Single-residue changes in a nanobody designed against a bacterial EndoU protein

The target was a bacterial EndoU nuclease domain-containing protein from Pseudomonadaceae.

Target sequence: MASLFSPGRGAGSKPSESGAKTTGKDYVDILSPDAKQHILYGDKPGSGGHMWPGQPGKTVFPQSWSADKIVHEVGDIATSPSTKWYAQTGTGGIYTGKGDPAKWVAYEVRDGVRMRVVYQPATGKVITAFPDNAPIPPYKPIK

Starting nanobody (VHH), numbered sequentially along the chain: EVQLVESGGGVVQPGGSLRLSCVASRINVRSRAMAWYRQTPGNQRDWLATIYPSNRKKYADSVKGRFTVSRDNAKNTVYLQMNSLRPEDTALYYCRDGIFDYWGQGTLVTVSS

Predicted complex (target, then binder):
């Protein structure tokens, strides 16, 4: 699998700035089939699977949220220019100082559900998303 | 699969110390932010400390100066050294992954005379 990135840029691009398109409601440019599988249905015991009825120990989206609703909200959060991103790792670039791919996080409320979305600028892809009401550590804002 | 297993909780007198451990499997603690939280019955979880891959550390004001987060990458383990413990530190303590919705089951700390 080839990784896409822009040589010559020092900082990572937000999904809304990276040329990712919201073509169709399935958000194929930013949400891979594997990410959708993880978020909705899980990929192993205790890992992902946030669509109702969920997995033990995992947060779960409301029963009224279909798979299409969940994918839409995750994709819309990720591609919206108004979404504020925070460096979960790194200081705003696409890699950490140790050379690992950076992870950025956003929190947005949609229809009463506070959602956490984790994005990897090095690949231009969402890694995961789920309902999350835990207090948020003081992450550094991405400019 | 992915597991975070906390240990090191126990009963301690005020002013005492404990070191909590969080052993991770199937994820590398060195490549992501890892955090400690605690929870008392009937309340939401409180964030306490985060350690980043850079080894930078952040603390909640309530524990700054008393608690220290650290990590041993070879053992894939995150620690919380808790000093000068107070009765209000009595809680269930959790380790959390910074990327996914992974929590440990928690380890209980009781501070009482």
């Amino acid at each position: 699998m080839a990784s896409l990135f822009s040589p010559g840029r020092g900082a990572g691009s937000k999904p809304s700035e990276s040329g990712a398109k919201t073509t169709g409601k399935d958000y194929v440019d930013i949400l891979s089939p594997d990410a959708k599988q993880h978020i909705l249905y899980g990929d192993k015991p205790g890992s992902g699977g946030h669509m109702w009825p969920g997995q033990p120990g995992k947060t779960v989206f409301p029963q009224s949220w279909s798979a299409d609703k969940i994918v839409h909200e995750v994709g819309d959060i990720a591609t919206s220019p108004s979404t504020k991103w925070y460096a979960q790792t790194g200081t705003g670039g696409i890699y950490t100082g140790k050379g690992d791919p950076a992870k950025w996080v956003a929190y947005e409320v949609r229809d009463g559900v506070r959602m956490r979305v984790v994005y990897q600028p090095a690949t231009g892809k969402v890694i995961t998303a789920f309902p999350d009401n835990a207090p948020i550590p003081p992450y550094k804002p991405i400019k | 699969e992915v597991q975070l297993v906390e240990s090191g909780g126990g009963v301690v007198q005020p002013g005492g110390s404990l070191r909590l451990s969080c052993v991770a499997s199937r994820i590398n603690v060195r490549s992501r932010a890892m955090a400690w939280y605690r929870q008392t019955p009937g309340n939401q979880r409180d964030w306490l400390a985060t350690i980043y891959p850079s080894n930078r550390k952040k603390y909640a004001d309530s524990v700054k100066g008393r608690f220290t987060v650290s990590r041993d990458n070879a053992k894939n383990t995150v620690y919380l050294q808790m000093n000068s413990l107070r009765p209000e530190d009595t809680a269930l303590y959790y380790c959390r992954d910074g990327i996914f919705d992974y929590w440990g089951q928690g380890t209980l700390v009781t501070v009482s005379s």

All structures and binding outcomes were predictions from modelled interfaces, and none was measured.

The first design, containing F100I, was predicted to bind far more loosely than the starting nanobody, which remained the template (the best design so far). In the binder's CDR3 loop, F100 had rested against target H38, in a helix, and I127 and T128, in a strand. With isoleucine, no reliable complex was obtained, suggesting that a smaller, branched side chain could not replace the flat ring.

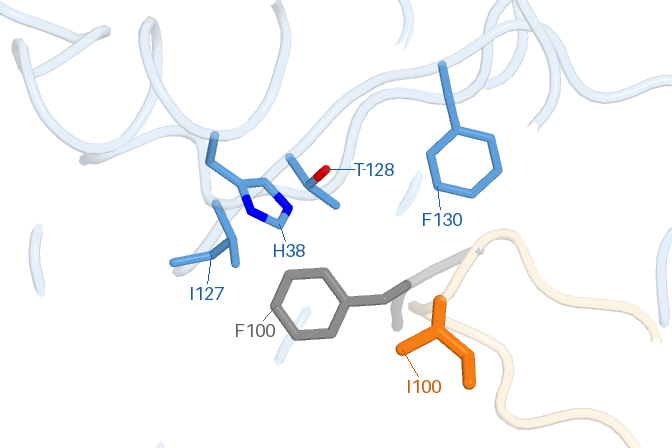
F100I beside target H38, I127, T128 and F130, with the old side chain in gray, the new one in orange and target residues in blue. Dashes in these pictures mark polar contacts in a single prediction; the description keeps to bonds found in a majority of the models.

Under R30E, predicted affinity for the target went up. This CDR1 arginine had made no consistent contact, whereas glutamate formed a salt bridge with target K98. Reversing the charge near that lysine probably accounted for the gain, which came despite the loss of a hydrogen bond between binder D101 and target T59. This design became the template.

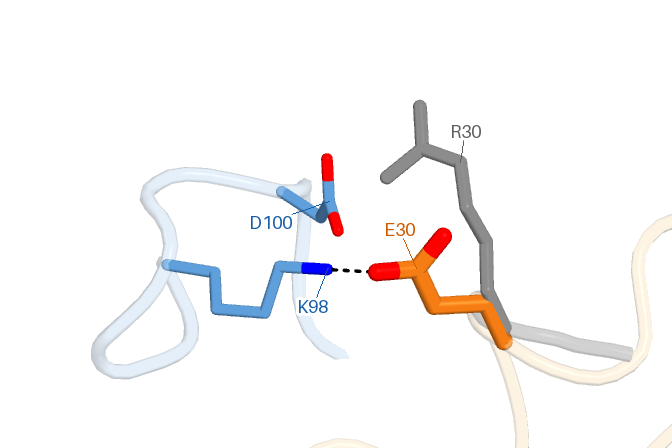
R30E with target K98 and D100.

When Y52L was made, the binder was expected to bind far worse than the new template. Y52, in CDR2, had lain against target Y139, and the leucine variant could not be placed with confidence. Leucine is hydrophobic but lacks the aromatic face and hydroxyl of tyrosine, either of which may have mattered.

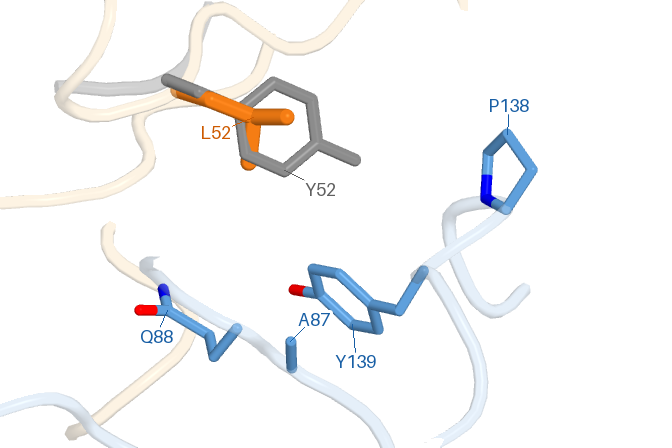
Y52L laid onto the template's pose, with target A87, Q88, P138 and Y139.

The computed verdict on F100W was strongly detrimental. The CDR3 phenylalanine had fitted against target H38, I127 and T128, but tryptophan gave no dependable binding mode. An aromatic side chain was apparently not enough, perhaps because the site had no room for the larger indole.

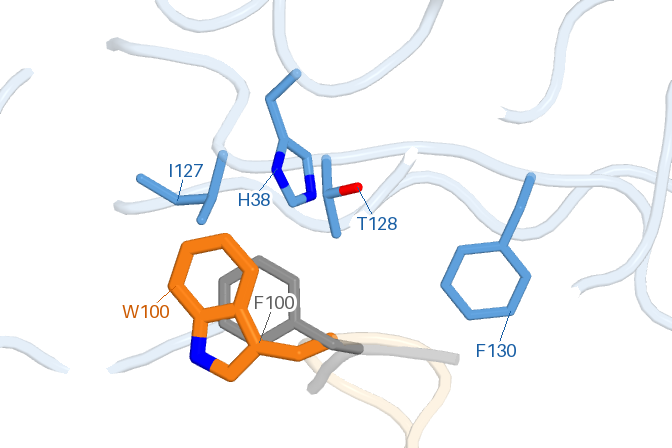
F100W with target H38, I127, T128 and F130.

The predicted affinity of the R96Y design came out far behind that of the template. R96, at the start of CDR3, had formed a salt bridge with target D132 while lying close to the like-charged target R116. Tyrosine removed both the attraction and the possible repulsion, and no convincing complex remained, which suggested that the salt bridge mattered more.

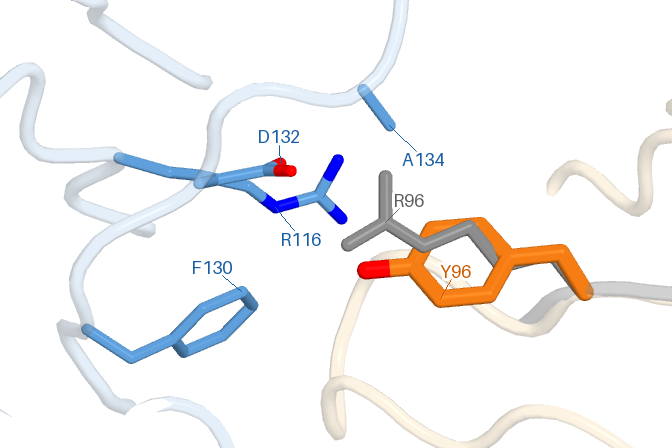
R96Y superimposed on the template's pose, with target R116, F130, D132 and A134.

The sequence containing I99T was predicted to bind much more loosely. In CDR3, I99 had packed against target K103 and hydrogen-bonded through its backbone to target R116. Threonine retains that backbone and the branched shape, so the variant's uncertain placement more likely reflected the loss of nonpolar surface against the lysine's hydrocarbon stem.

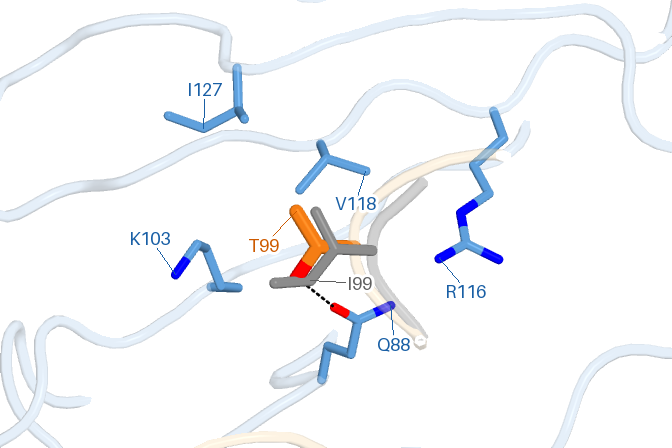
I99T with target Q88, K103, R116, V118 and I127.

Under F100I, now made on the template carrying E30, modelled affinity fell sharply. The ring that had met target H38, I127 and T128 was again removed, and again the binder had no well-defined position. The favorable charge in CDR1 evidently did not compensate.

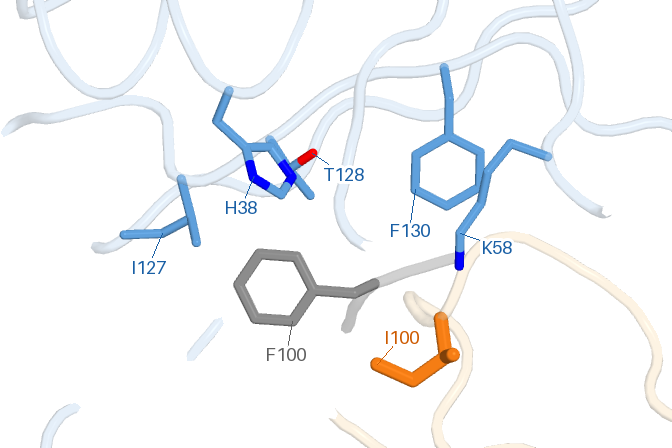
F100I laid onto the template's pose, with target H38, K58, I127, T128 and F130.

With R96H, the nanobody was expected to bind far worse, and its contacts could not be assigned reliably. Histidine is shorter than arginine and mostly uncharged at neutral pH, so it probably could not sustain the salt bridge from CDR3 to target D132.

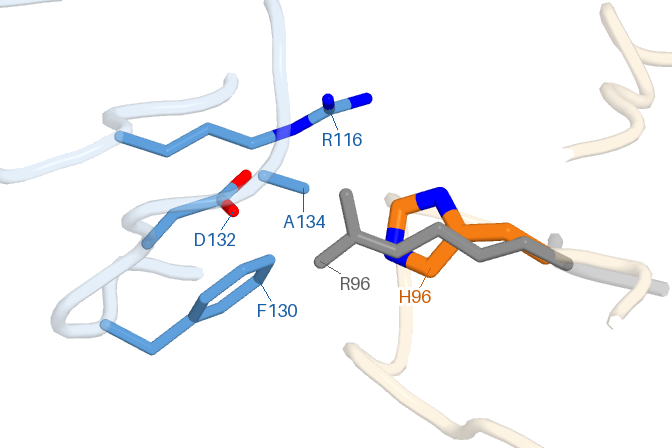
R96H with target R116, F130, D132 and A134.

D101V was judged highly detrimental to predicted binding. D101, in CDR3, had sat against target H50 and F130, with one hydrogen bond from its backbone to target K58 and another to the backbone of target T59. The valine design yielded no trustworthy complex. Its side chain cannot accept hydrogen bonds, and its branching may also have distorted the loop.

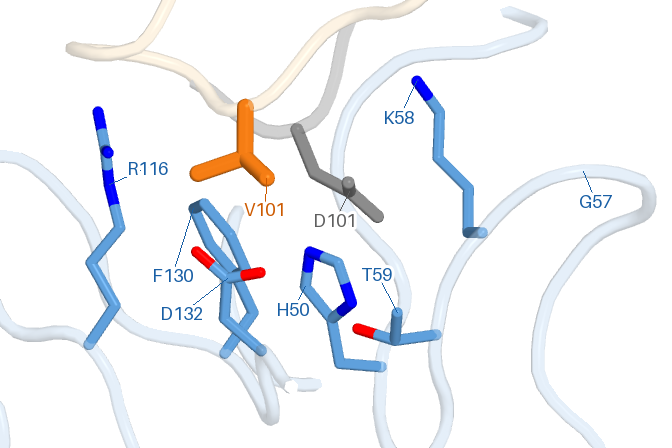
D101V overlaid on the template's pose, with target H50, G57, K58, T59, R116, F130 and D132.

Set against the template, the A33N design came out far behind in computed affinity. This CDR1 alanine had only grazed target Q88 and T89, yet asparagine left the binding mode unresolved. Such light contacts did not explain the loss, although a larger polar group may have crowded the interface or the binder's own loops.

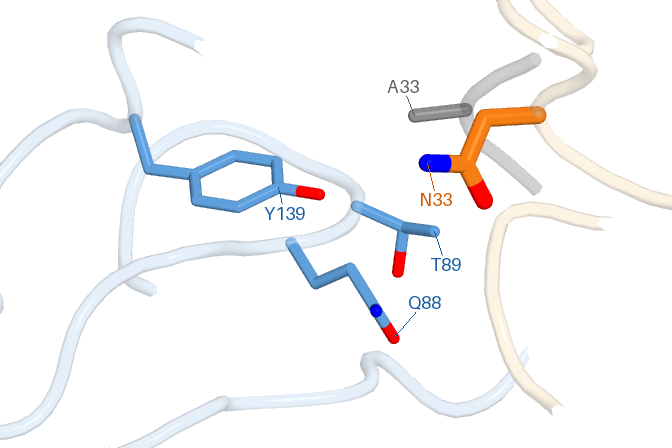
A33N with target Q88, T89 and Y139.

The design containing D101E was predicted to hold the target far more loosely. Glutamate kept the charge of the CDR3 aspartate but added a methylene group, and the binder could no longer be positioned confidently. The fit against target H50 and F130 and the hydrogen bonds to K58 and T59 therefore seemed to depend on the exact reach of aspartate.

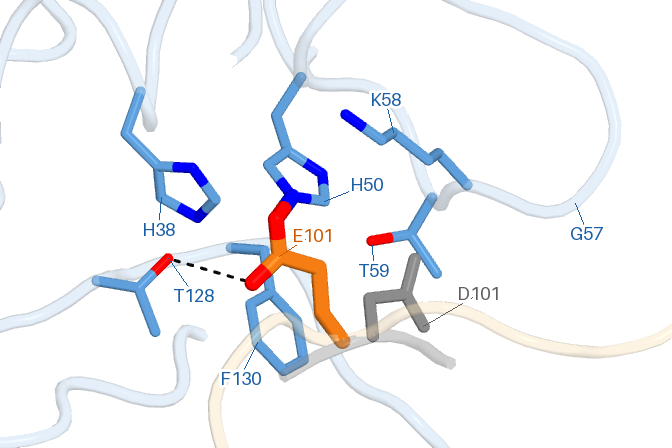
D101E with target H38, H50, G57, K58, T59, T128 and F130.

Under R32Y, predicted affinity dropped steeply. R32, in CDR1, had made only glancing contact with target Q88 and T89, and the tyrosine variant produced no credible bound arrangement. The contacts offered no clear cause, though an effect of the rigid ring on loop shape was possible.

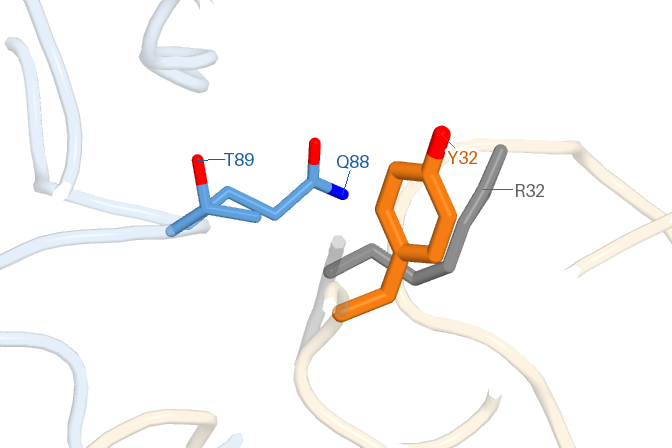
R32Y with target Q88 and T89.

When I99N was introduced, the binder was expected to bind far worse. Isoleucine had supplied CDR3 with packing against target K103 and a backbone hydrogen bond to target R116, while asparagine gave no reliable model of the complex. As with threonine, a polar side chain appeared to be a poor substitute for hydrophobic bulk.

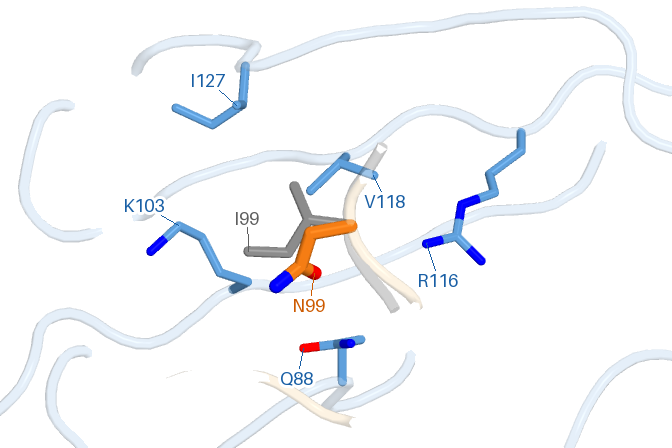
I99N laid onto the template's pose, with target Q88, K103, R116, V118 and I127.

The computed verdict on E30D was beneficial. The CDR1 glutamate had formed a salt bridge with target K98, whereas the shorter aspartate only brushed that lysine, so the contacts did not account for the gain. Both acids outperformed arginine, consistent with a preference for negative charge here that did not require a direct ion pair. The D30 design became the template.

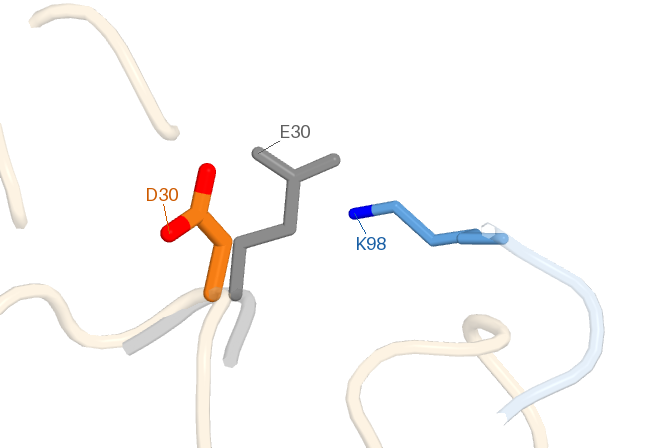
E30D with target K98.

The predicted affinity of Y52L, repeated alongside D30, came out far behind that of the template. Once more, replacing the CDR2 ring that lay against target Y139 left the binder without a settled placement. The need for tyrosine over leucine thus appeared to hold with either acid at position 30.

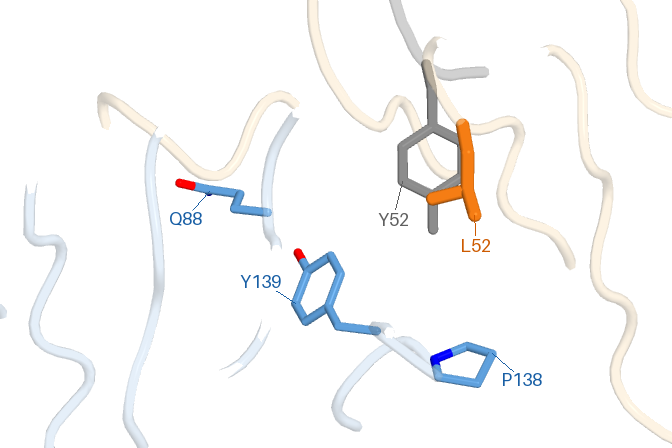
Y52L with target Q88, P138 and Y139.

The sequence containing I99N, also repeated on the D30 template, was predicted to bind much more loosely. No dependable interface replaced the one in which I99 had engaged target K103 and R116, again pointing to a need for nonpolar packing at this CDR3 position.

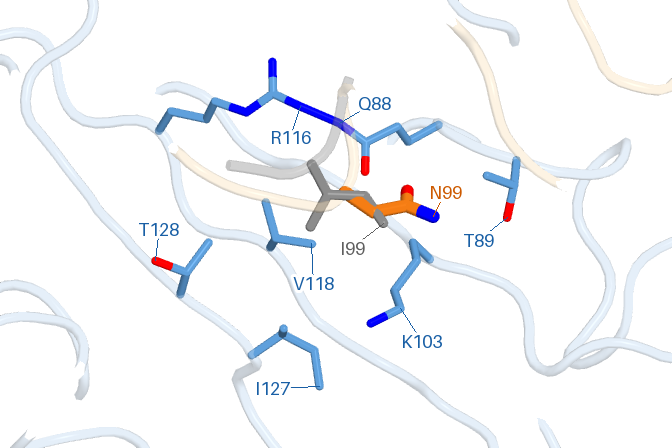
I99N with target Q88, T89, K103, R116, V118, I127 and T128.

Under R96N, modelled affinity went down sharply, and the geometry of the complex became uncertain. Asparagine is short and neutral and could not reproduce the salt bridge from CDR3 to target D132. Like tyrosine and histidine, it lacked the long, positively charged side chain that this position seemed to require.

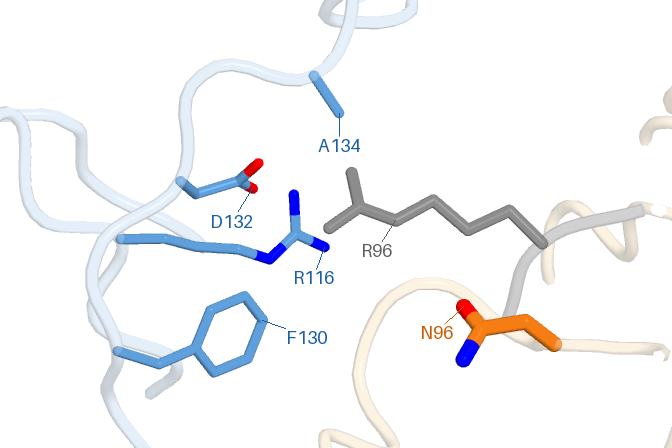
R96N with target R116, F130, D132 and A134.

When P53D was made, the nanobody was predicted to bind far better. The CDR2 proline had simply rested on target T89. Aspartate kept that contact, added a hydrogen bond to the backbone of target G90 and formed another through its own backbone to target K98. Proline restricts the main chain and has no amide hydrogen, so both a freer backbone and the new carboxylate may have helped. Elsewhere, binder framework residue Y37 gained contact with target A134, and binder R56 came near the like-charged target K140, a possible cost that did not cancel the gain. The change was kept.

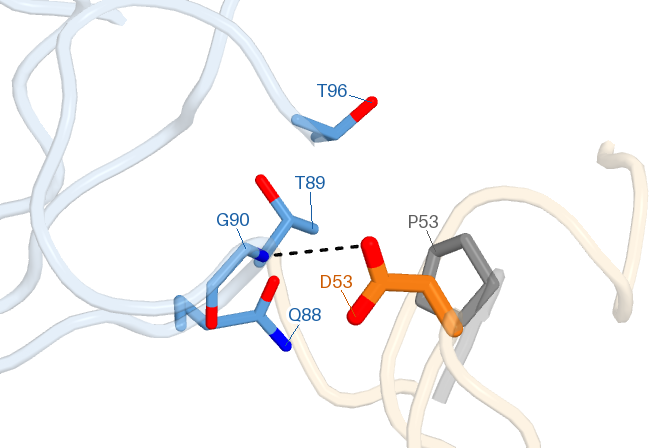
P53D with target Q88, T89, G90 and T96.

The best design overall was therefore R30D/P53D, with position 30 reached by way of glutamate. Its interface was modelled with confidence, and it was predicted to bind far better than the starting nanobody.

Final sequence: EVQLVESGGGVVQPGGSLRLSCVASRINVDSRAMAWYRQTPGNQRDWLATIYDSNRKKYADSVKGRFTVSRDNAKNTVYLQMNSLRPEDTALYYCRDGIFDYWGQGTLVTVSS

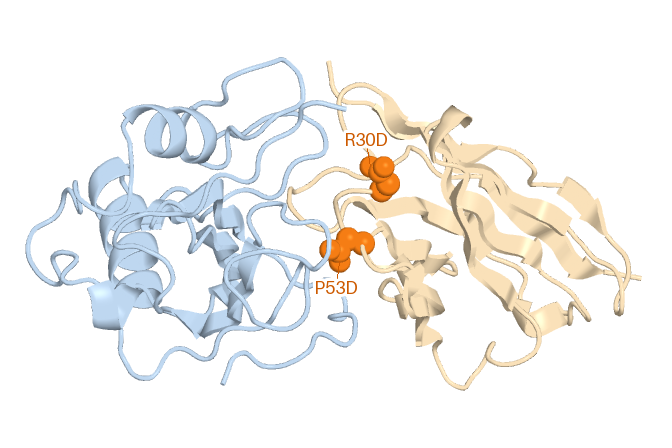
The whole final complex, with the target in pale blue, the binder in pale orange and the side chains changed by R30D/P53D as orange spheres.

Taken together, the predictions favored an intact CDR3 as the core of the interface. It called for a long cation at R96 to meet target D132, a hydrophobic side chain at I99 against target K103, a phenyl ring at F100 against target H38, I127 and T128, and a short acid at D101 beside target H50, K58, T59 and F130. In CDR2, aromatic Y52 was preferred against target Y139. Binder framework residues Y37, W47 and W103 also lined the proline-rich target loop from A134 to P138, although they were never varied.

The predicted gains came from acidic residues outside CDR3, with aspartate favored at binder position 30 near target K98 and at position 53 near target T89 and G90. The predictions argued against neutral replacements for binder R96, polar ones for I99, and even the seemingly conservative changes Y52L, F100I, F100W and D101E. They also disfavored R32Y and A33N, so a light contact with the target was no assurance that a position could be changed freely.